# A minibinder for the ATP-binding protein from *Clostridium*

The target is an ATP-binding protein from *Clostridium*; the sequence shown may be one domain of it.

Target sequence: MIHVFCGKKGSGKTKALIKLANQSVDKVKGNIVYIDDDTKATLQLSTKMRLVAINEFNLKSHDDFYGFLCGMLSRDYDIDTIFVDGVFNIIDDKLEHTAQLFSKMDILANKYNLEFYVNIGCECLNPPQFLKNYIT

Starting binder, 83 residues: MSELEKEIKELIEKMAVIPEEDGKYLAVFLIELKDEKGRKHIVPIQRILTEEELEKFKEEALKDPEAILKEAKENLEKFLKKQ

Here is the predicted structure of the unmutated complex.
């Protein structure tokens, strides 16, 4: 399942996502991966989580990020939950590709029995129509 | 064969290869490293390659596994220093 949290810069999304990730550590049976473009906020994360050093990639497209997810999941890390923060701040791609990415991520979530928790910098009151299905 | 060479060989066998446009592939090579606090990081090494370049990359990685490990460590250090 995909859970999207929308908010403008400074809305407290990162703090909320970190709190949720730390609360999940003892509740989840599989591995937890936290994907972030900025390590300052992730210093508050439990050492039991796996961090992805995404900032050193030249991620330019949603397809690049999808390829990364496929590569990570295909390695049988026994991943249960993936937290995503900051990735959509650095992707320089068309909005229509974002909708396609979420559709592809939904397929991955069903295939691997995953939970995705994703922060996106958007106005919560007026999100794109395709995102409304994932906003909680 | 050294333990490092065995590990790199296994990573290459499990490398994700995702089709891209124009007959190219996104090759993703994942290395798990620990930082000074013992926290695990998944450090990807990515290439956008033709099929021919992909086979050359695999050969070069097996020939010099220490270079692959060095690249992953450098990527992690850069990530950690941007704090």
């Amino acid at each position: 399942m995909i859970h999207v949290f929308c908010g403008k810069k400074g809305s407290g999304k990162t703090k909320a996502l970190i709190k949720l990730a730390n609360q999940s550590v003892d509740k989840v049976k599989g591995n937890i991966v936290y994907i972030d473009d900025d390590t300052k906020a992730t210093l508050q994360l439990s050492t039991k989580m796996r961090l992805v050093a995404i900032n050193e990639f030249n991620l330019k497209s949603h397809d690049d990020f999808y390829g990364f997810l496929c590569g990570m999941l295909s390695r049988d890390y026994d991943i249960d939950t993936i937290f995503v923060d900051g990735v959509f701040n650095i992707i320089d791609d068309k909005l229509e590709h974002t909708a396609q990415l979420f559709s592809k991520m939904d397929i991955l979530a069903n295939k691997y029995n995953l939970e995705f928790y994703v922060n996106i910098g958007c106005e919560c009151l007026n999100p794109p129509q395709f995102l409304k299905n994932y906003i909680t | 064969m050294s333990e490092l060479e065995k590990e790199i060989k296994e990573l290459i066998e499990k490398m994700a290869v995702i089709p891209e446009e124009d007959g190219k592939y996104l090759a993703v090579f994942l290395i798990e490293l620990k930082d000074e606090k013992g926290r695990k990081h998944i450090v990807p090494i990515q290439r956008i390659l033709t099929e021919e370049e992909l086979e050359k990359f695999k050969e070069e990685a097996l020939k010099d596994p220490e270079a692959i490990l060095k690249e992953a460590k450098e990527n992690l250090e850069k990530f950690l220093k941007k704090q």

Every structure here is modelled, and every reported effect rests on an interface score computed by a structure prediction model, not on a measurement.

## The C-terminal helix and the target's E56

The first candidate carries K78H, in the binder's third helix. Here the mutation is predicted to keep binding steady, so the running best remains the starting design. K78 lies against the target's E56. H78 still does, and adds a hydrogen bond to it. The binder's P44 also comes into contact with E56, but K82 loses its salt bridge to that same residue. The likely reading is a trade: one polar link to E56 is gained and another is given up.

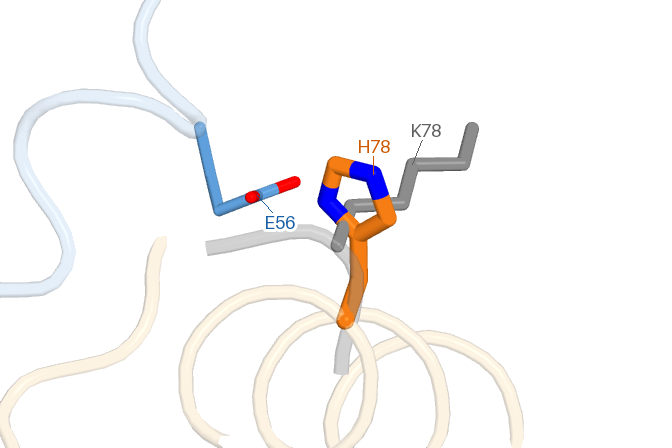
K78H in close-up, with the old side chain in gray, the new one in orange and the target's E56 in blue. Here and below, any dashes link polar atoms that lie close in one sampled model; a bond that most other predictions lack is treated as absent in the text.

Next come N75R + L76V, neighbors on the same helix. With both present, the binder's hold on the target is predicted to loosen, and neither is kept. N75 only grazes the target's E56, and L76 has no lasting contact with the target. The model cannot place the double mutant reliably, so its new contacts are unknown. An arginine near a glutamate looks sensible on charge grounds, and the old contacts don't explain the drop. Nor can it be assigned to either mutation alone.

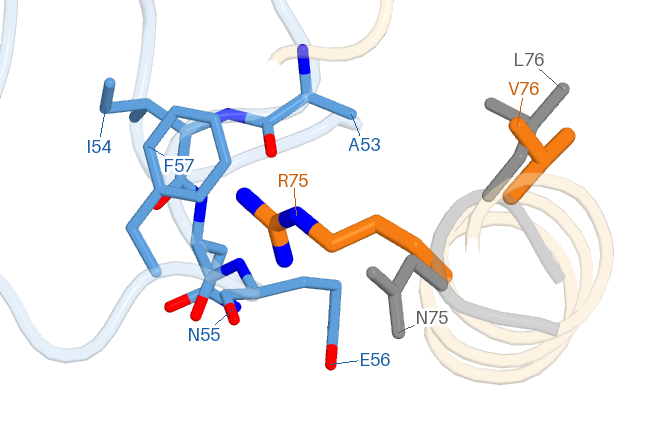
N75R + L76V laid onto the earlier design's pose, with the target's A53, I54, N55, E56 and F57.

## The third strand, the second strand and the target's R50

R39V changes a residue on the binder's third strand. Predicted affinity for the target after R39V is reduced, and R39 stays. The R39 side chain hydrogen-bonds to the backbone of the target's L45 and lies against T47 and L51. Valine is shorter and has no polar group to offer, so it probably cannot replace that hydrogen bond. The model gives no dependable position for the variant.

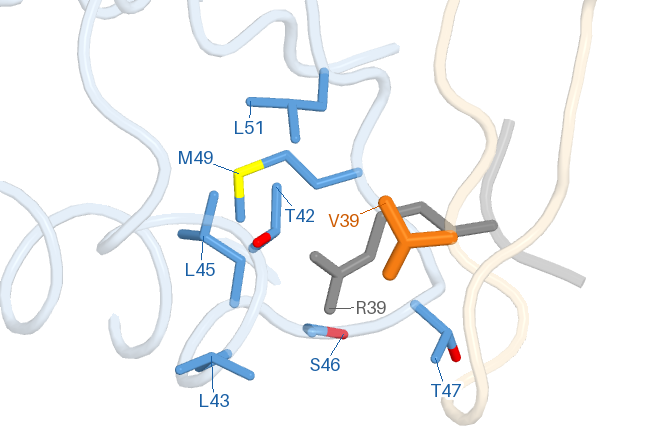
R39V in close-up, with the target's T42, L43, L45, S46, T47, M49 and L51.

F79R returns to the third helix. For this target the mutation is predicted to be unfavorable, and the running best is unchanged. F79 is an aromatic contact for the target's T39, A53, N55 and E56. Arginine could in principle attract E56, but it gives up the ring. The likely cost is that lost hydrophobic surface, although the variant's own contacts can't be read with confidence.

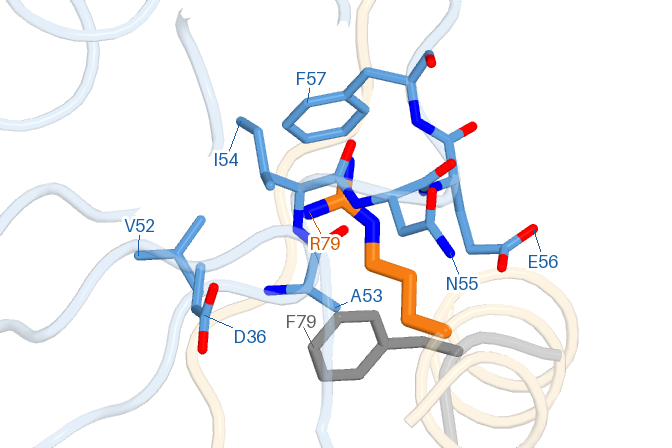
F79R laid onto the earlier design's pose, with the target's D36, V52, A53, I54, N55, E56 and F57.

E32L sits on the second strand. Its predicted annotation is affinity-reducing, so E32 is retained. E32 forms a salt bridge with the target's R50. Leucine has no charge to offer, and losing that pairing is the probable reason for the result. No trustworthy pose shows what L32 touches instead.

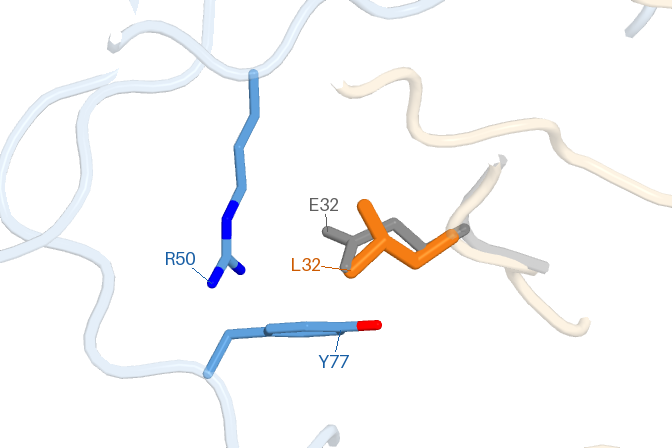
E32L in close-up, with the target's R50 and Y77.

The next candidate combines E32L + K78M. Per the model, the pair probably lowers affinity for the target, and the running best stands. L32 again gives up the salt bridge to the target's R50, while M78 replaces a lysine that lies against E56. E32L is unfavorable by itself, which may account for the result here. K78M is never seen alone, so its share is unknown, and the pair's arrangement at the interface is uncertain.

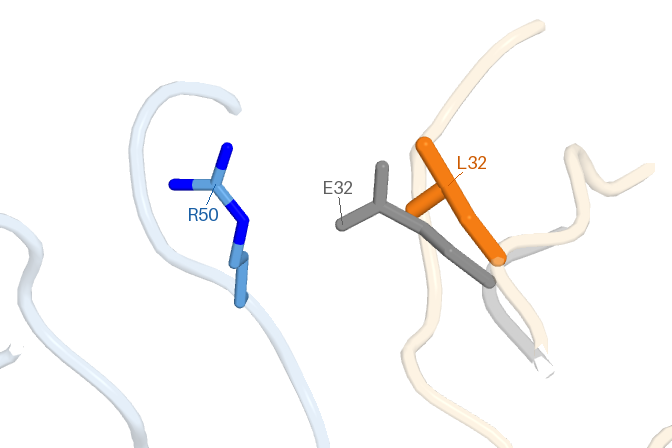
The E32L part of the pair laid onto the earlier design's pose, with the target's R50.

I42K is on the third strand. Here the mutation is predicted to lower binding, and I42 is kept. The I42 side chain covers the target's V33, R50, V52 and M72, while its backbone hydrogen-bonds with the backbones of L51 and A53. Lysine brings a positive charge into largely hydrophobic surroundings that also include the positive R50, which probably explains the loss. The modelled placement is too uncertain to show which contacts survive.

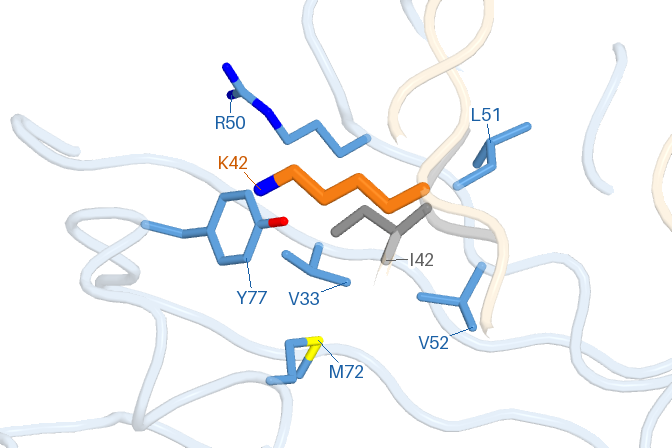
I42K laid onto the earlier design's pose, with the target's V33, R50, L51, V52, M72 and Y77.

R39N goes back to the position that contacts the target's L45, T47 and L51. With this mutation the binder's hold is predicted to loosen, and R39 remains in the running best. Unlike valine, asparagine is polar and can form hydrogen bonds, but it is much shorter than arginine and uncharged. Taken with R39V, this suggests that the length of R39 matters as well as its polarity. Again, the variant has no clear pose.

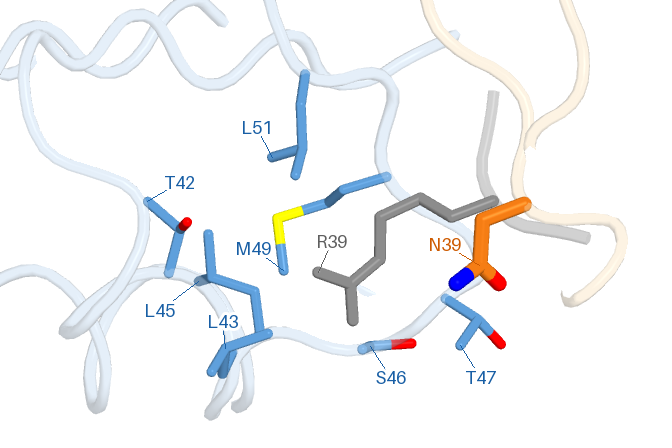
R39N laid onto the earlier design's pose, with the target's T42, L43, L45, S46, T47, M49 and L51.

## The binder's two ends and the target's R75

K14E + Q83L pairs a residue on the first helix with the last residue of the chain. Predicted affinity after the two mutations is reduced, and neither is carried forward. K14 makes only slight contact with the target's S74 and R75, whereas Q83 lies against T39 and L43. E14 would put a negative charge near the positive R75, so charge gives no obvious reason for the loss. L83 gives up a polar side chain. The two effects can't be separated, and the pair's contacts are not resolved.

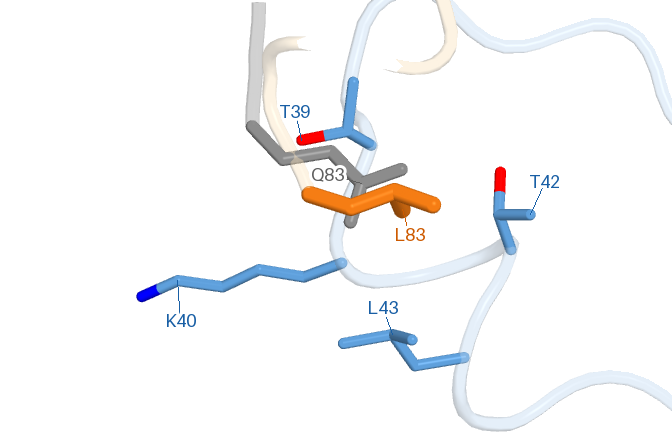
The Q83L part of the pair in close-up, with the target's T39, K40, T42 and L43.

E32R revisits the partner of the target's R50. The predicted effect on binding is unfavorable, and E32 stays. The mutation swaps an attractive pairing for two positive charges near each other. Together with E32L, it suggests that this position needs its negative charge. The contacts of R32 itself remain undetermined.

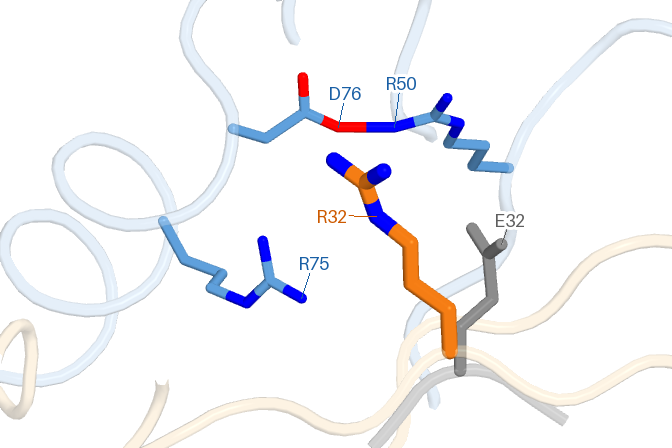
E32R in close-up, with the target's R50, R75 and D76.

L11W enlarges a side chain on the first helix. It is predicted to be affinity-reducing, and L11 is kept. L11 rests against the target's R75, its only listed contact. Tryptophan is also hydrophobic, so size is the more likely problem than polarity, but without a confident pose this is a tentative inference.

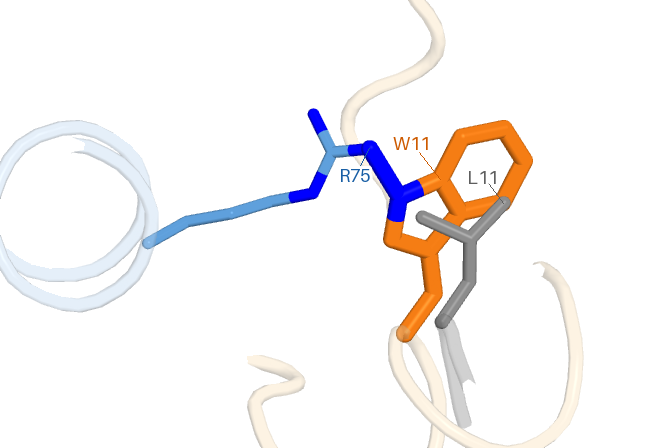
L11W in close-up, with the target's R75.

## The hydrophobic ground from F57 to M72

L30K falls in the middle of the second strand. Per the model, it probably lowers affinity for the target, and the running best keeps L30. The leucine lies against the target's F68, M72 and R75, and its backbone hydrogen-bonds to R75. Lysine sets a charge beside hydrophobic F68 and M72 and near a residue of like charge, a plausible reason for the drop. The new interface can't be described reliably.

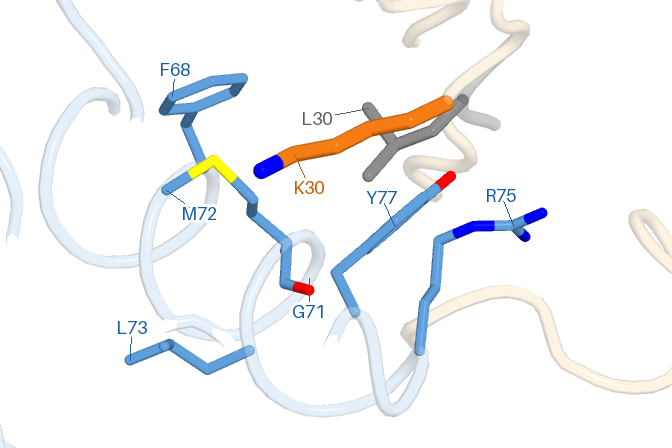
L30K laid onto the earlier design's pose, with the target's F68, G71, M72, L73, R75 and Y77.

P44M lies near the end of the third strand. Here the mutation is predicted to lower binding, and P44 remains. The proline packs against two aromatic residues of the target, F57 and F68. Methionine is hydrophobic too, so polarity doesn't account for the result, and the contacts offer no clear explanation. The model is unsure how M44 would sit.

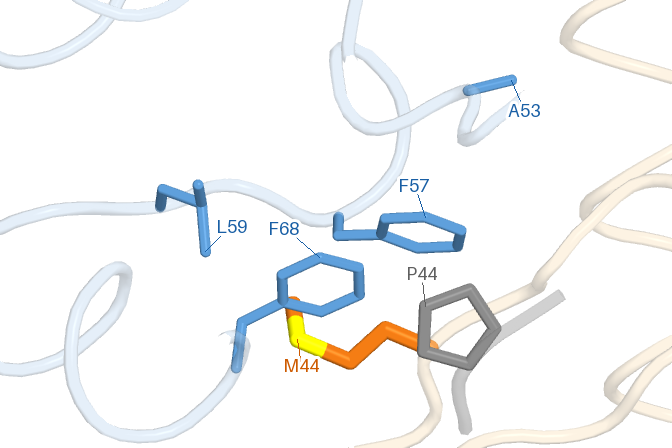
P44M in close-up, with the target's A53, F57, L59 and F68.

A16E is on the first strand. With this mutation the binder's grip on the target is predicted to loosen, and A16 stays. The alanine has only marginal contact with the target's G71. Glutamate is both larger and charged, and either change may be poorly tolerated beside so small a neighbor. Its actual placement is unclear.

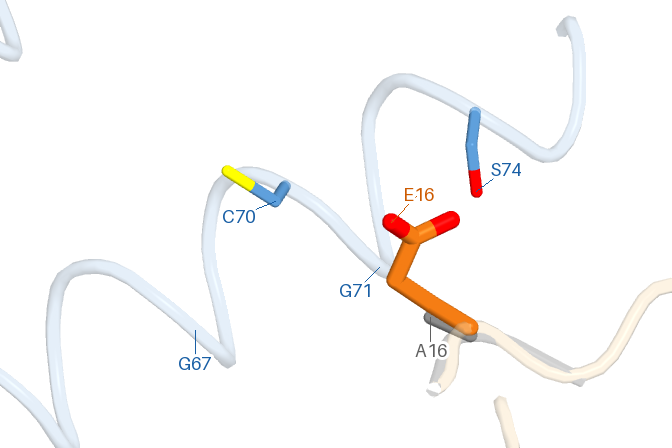
A16E laid onto the earlier design's pose, with the target's G67, C70, G71 and S74.

F79K tests a second positive side chain at the aromatic position on the third helix. Predicted affinity for the target is reduced, and F79 is retained. As with F79R, a charge that might attract the target's E56 does not make up for removing the ring that contacts T39, A53, N55 and E56. Both results fit a need for hydrophobic surface here, though neither variant has a firm pose.

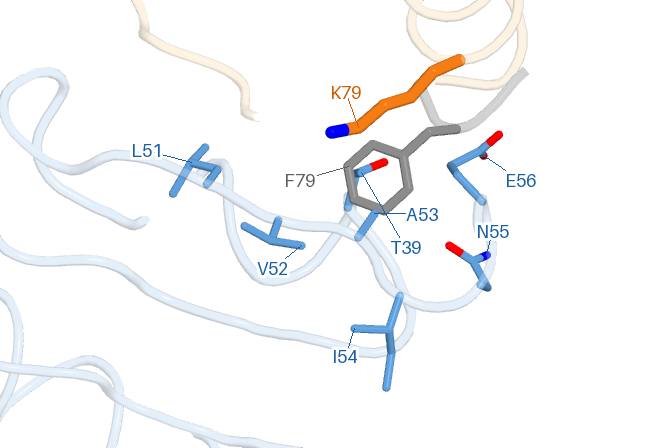
F79K in close-up, with the target's T39, L51, V52, A53, I54, N55 and E56.

## From the target's R50 to its E56

K40L + N75L joins a third-strand mutation to one on the third helix. The pair is predicted to be favorable for the target by a large margin, and both mutations enter the running best. K40 sits near the target's R50, a residue of like charge. L40 keeps the contact with R50 and the backbone-to-backbone hydrogen bond with L51, but removes the repulsion. N75 only brushes E56, while L75 packs against it. Either change could contribute, and the pair doesn't show which matters more.

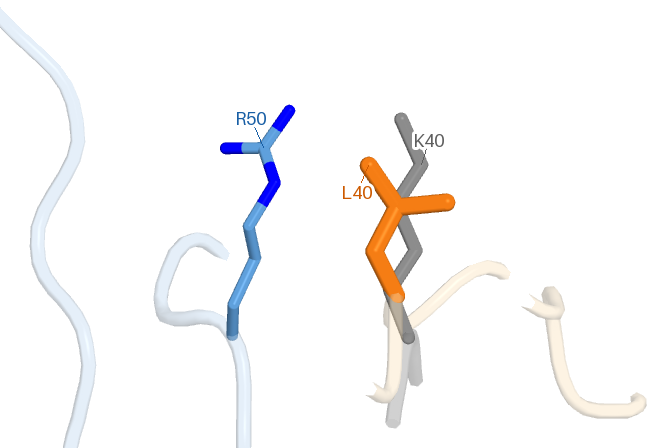
The K40L part of the pair in close-up, with the target's R50.

L76F is made in the design that now holds L40 and L75. Its predicted annotation is affinity-neutral, and L76 is kept. Neither L76 nor F76 has a lasting contact with the target, which fits the small effect. The one listed change is elsewhere: the binder's F79 no longer packs against the target's L51.

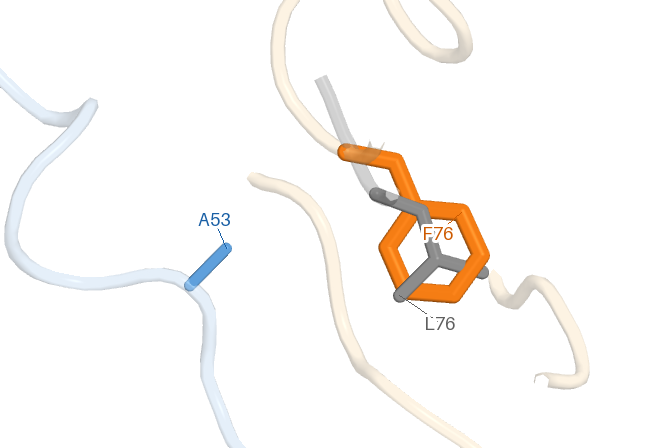
L76F in close-up, with the target's A53.

## The second and third strands at the target's M72 and Y77

L30F returns to the second strand. Per the model, it probably boosts affinity for the target, and F30 joins the running best. L30 here packs against the target's F68, G71 and M72. F30 keeps all three and also reaches R75 and Y77. The larger aromatic side chain probably helps by covering more of the surface.

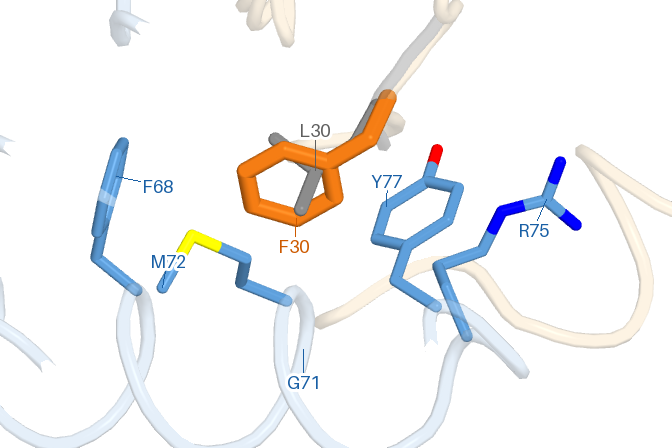
L30F in close-up, with the target's F68, G71, M72, R75 and Y77.

I42L is a change between two hydrophobic side chains of equal size on the third strand. Here it is predicted to raise binding by a large margin, and L42 is carried forward. L42 keeps I42's contacts with the target's V33, M72 and Y77 and its backbone hydrogen bonds with L51 and A53, but loses the one with R50's side. Elsewhere, E7 gains a salt bridge with the target's R75, K14 a backbone hydrogen bond to S74, and A16 a contact with C70. F30 no longer packs on R75, nor E32 on R50. The contacts at position 42 don't explain so large a gain; those elsewhere may contribute.

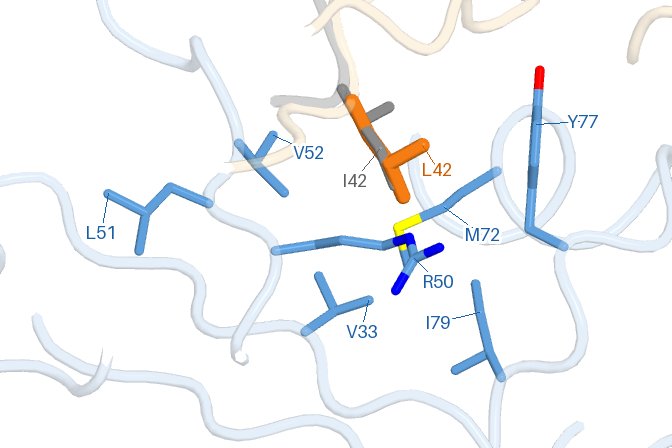
I42L in close-up, with the target's V33, R50, L51, V52, M72, Y77 and I79.

The overall best design carries K40L, N75L, L30F and I42L, and is predicted to bind far better than the starting design.

Final binder: MSELEKEIKELIEKMAVIPEEDGKYLAVFFIELKDEKGRLHLVPIQRILTEEELEKFKEEALKDPEAILKEAKELLEKFLKKQ

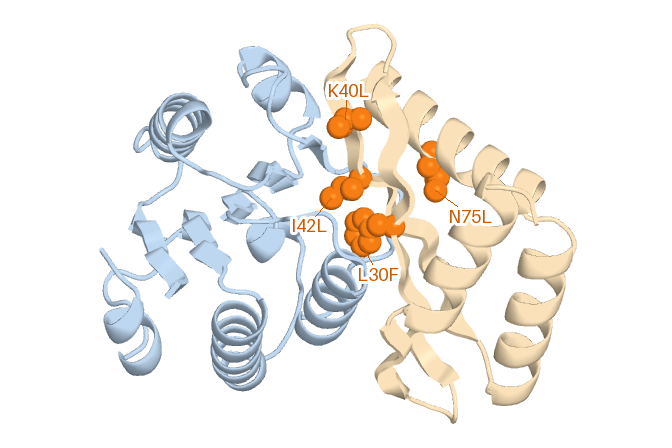
The whole final complex, with the target in pale blue, the binder in pale orange and the side chains that differ from the start as orange spheres.

## What this target wants from a binder

The predictions favor a hydrophobic center on the second and third strands. Position 30, facing the target's F68, G71 and M72, favors phenylalanine over leucine and disfavors lysine. Position 42, beside V33, M72 and Y77, favors leucine over isoleucine and also disfavors lysine. At position 44, proline is preferred to methionine, for reasons the contacts leave open.

Around that center, charge and reach matter. Position 32 favors glutamate, which pairs with the target's R50; leucine and arginine both fare worse. Position 39 favors arginine, whose long side chain hydrogen-bonds to the target's backbone around L45. Leucine at position 40 avoids placing a positive charge near R50, but its benefit is known only together with N75L.

On the third helix, position 79 favors phenylalanine over arginine or lysine, even with E56 close by. Position 78 accepts histidine as readily as lysine, and position 76 tolerates phenylalanine. On the first helix and strand, the predictions favor keeping L11 and A16 over the bulkier tryptophan and glutamate tried there.

For a new binder, then, the predictions favor hydrophobic side chains against M72 and its neighbors, a negative charge for R50 and a long polar reach toward L45. They advise against lysine in the hydrophobic center and against trading F79's ring for a positive charge.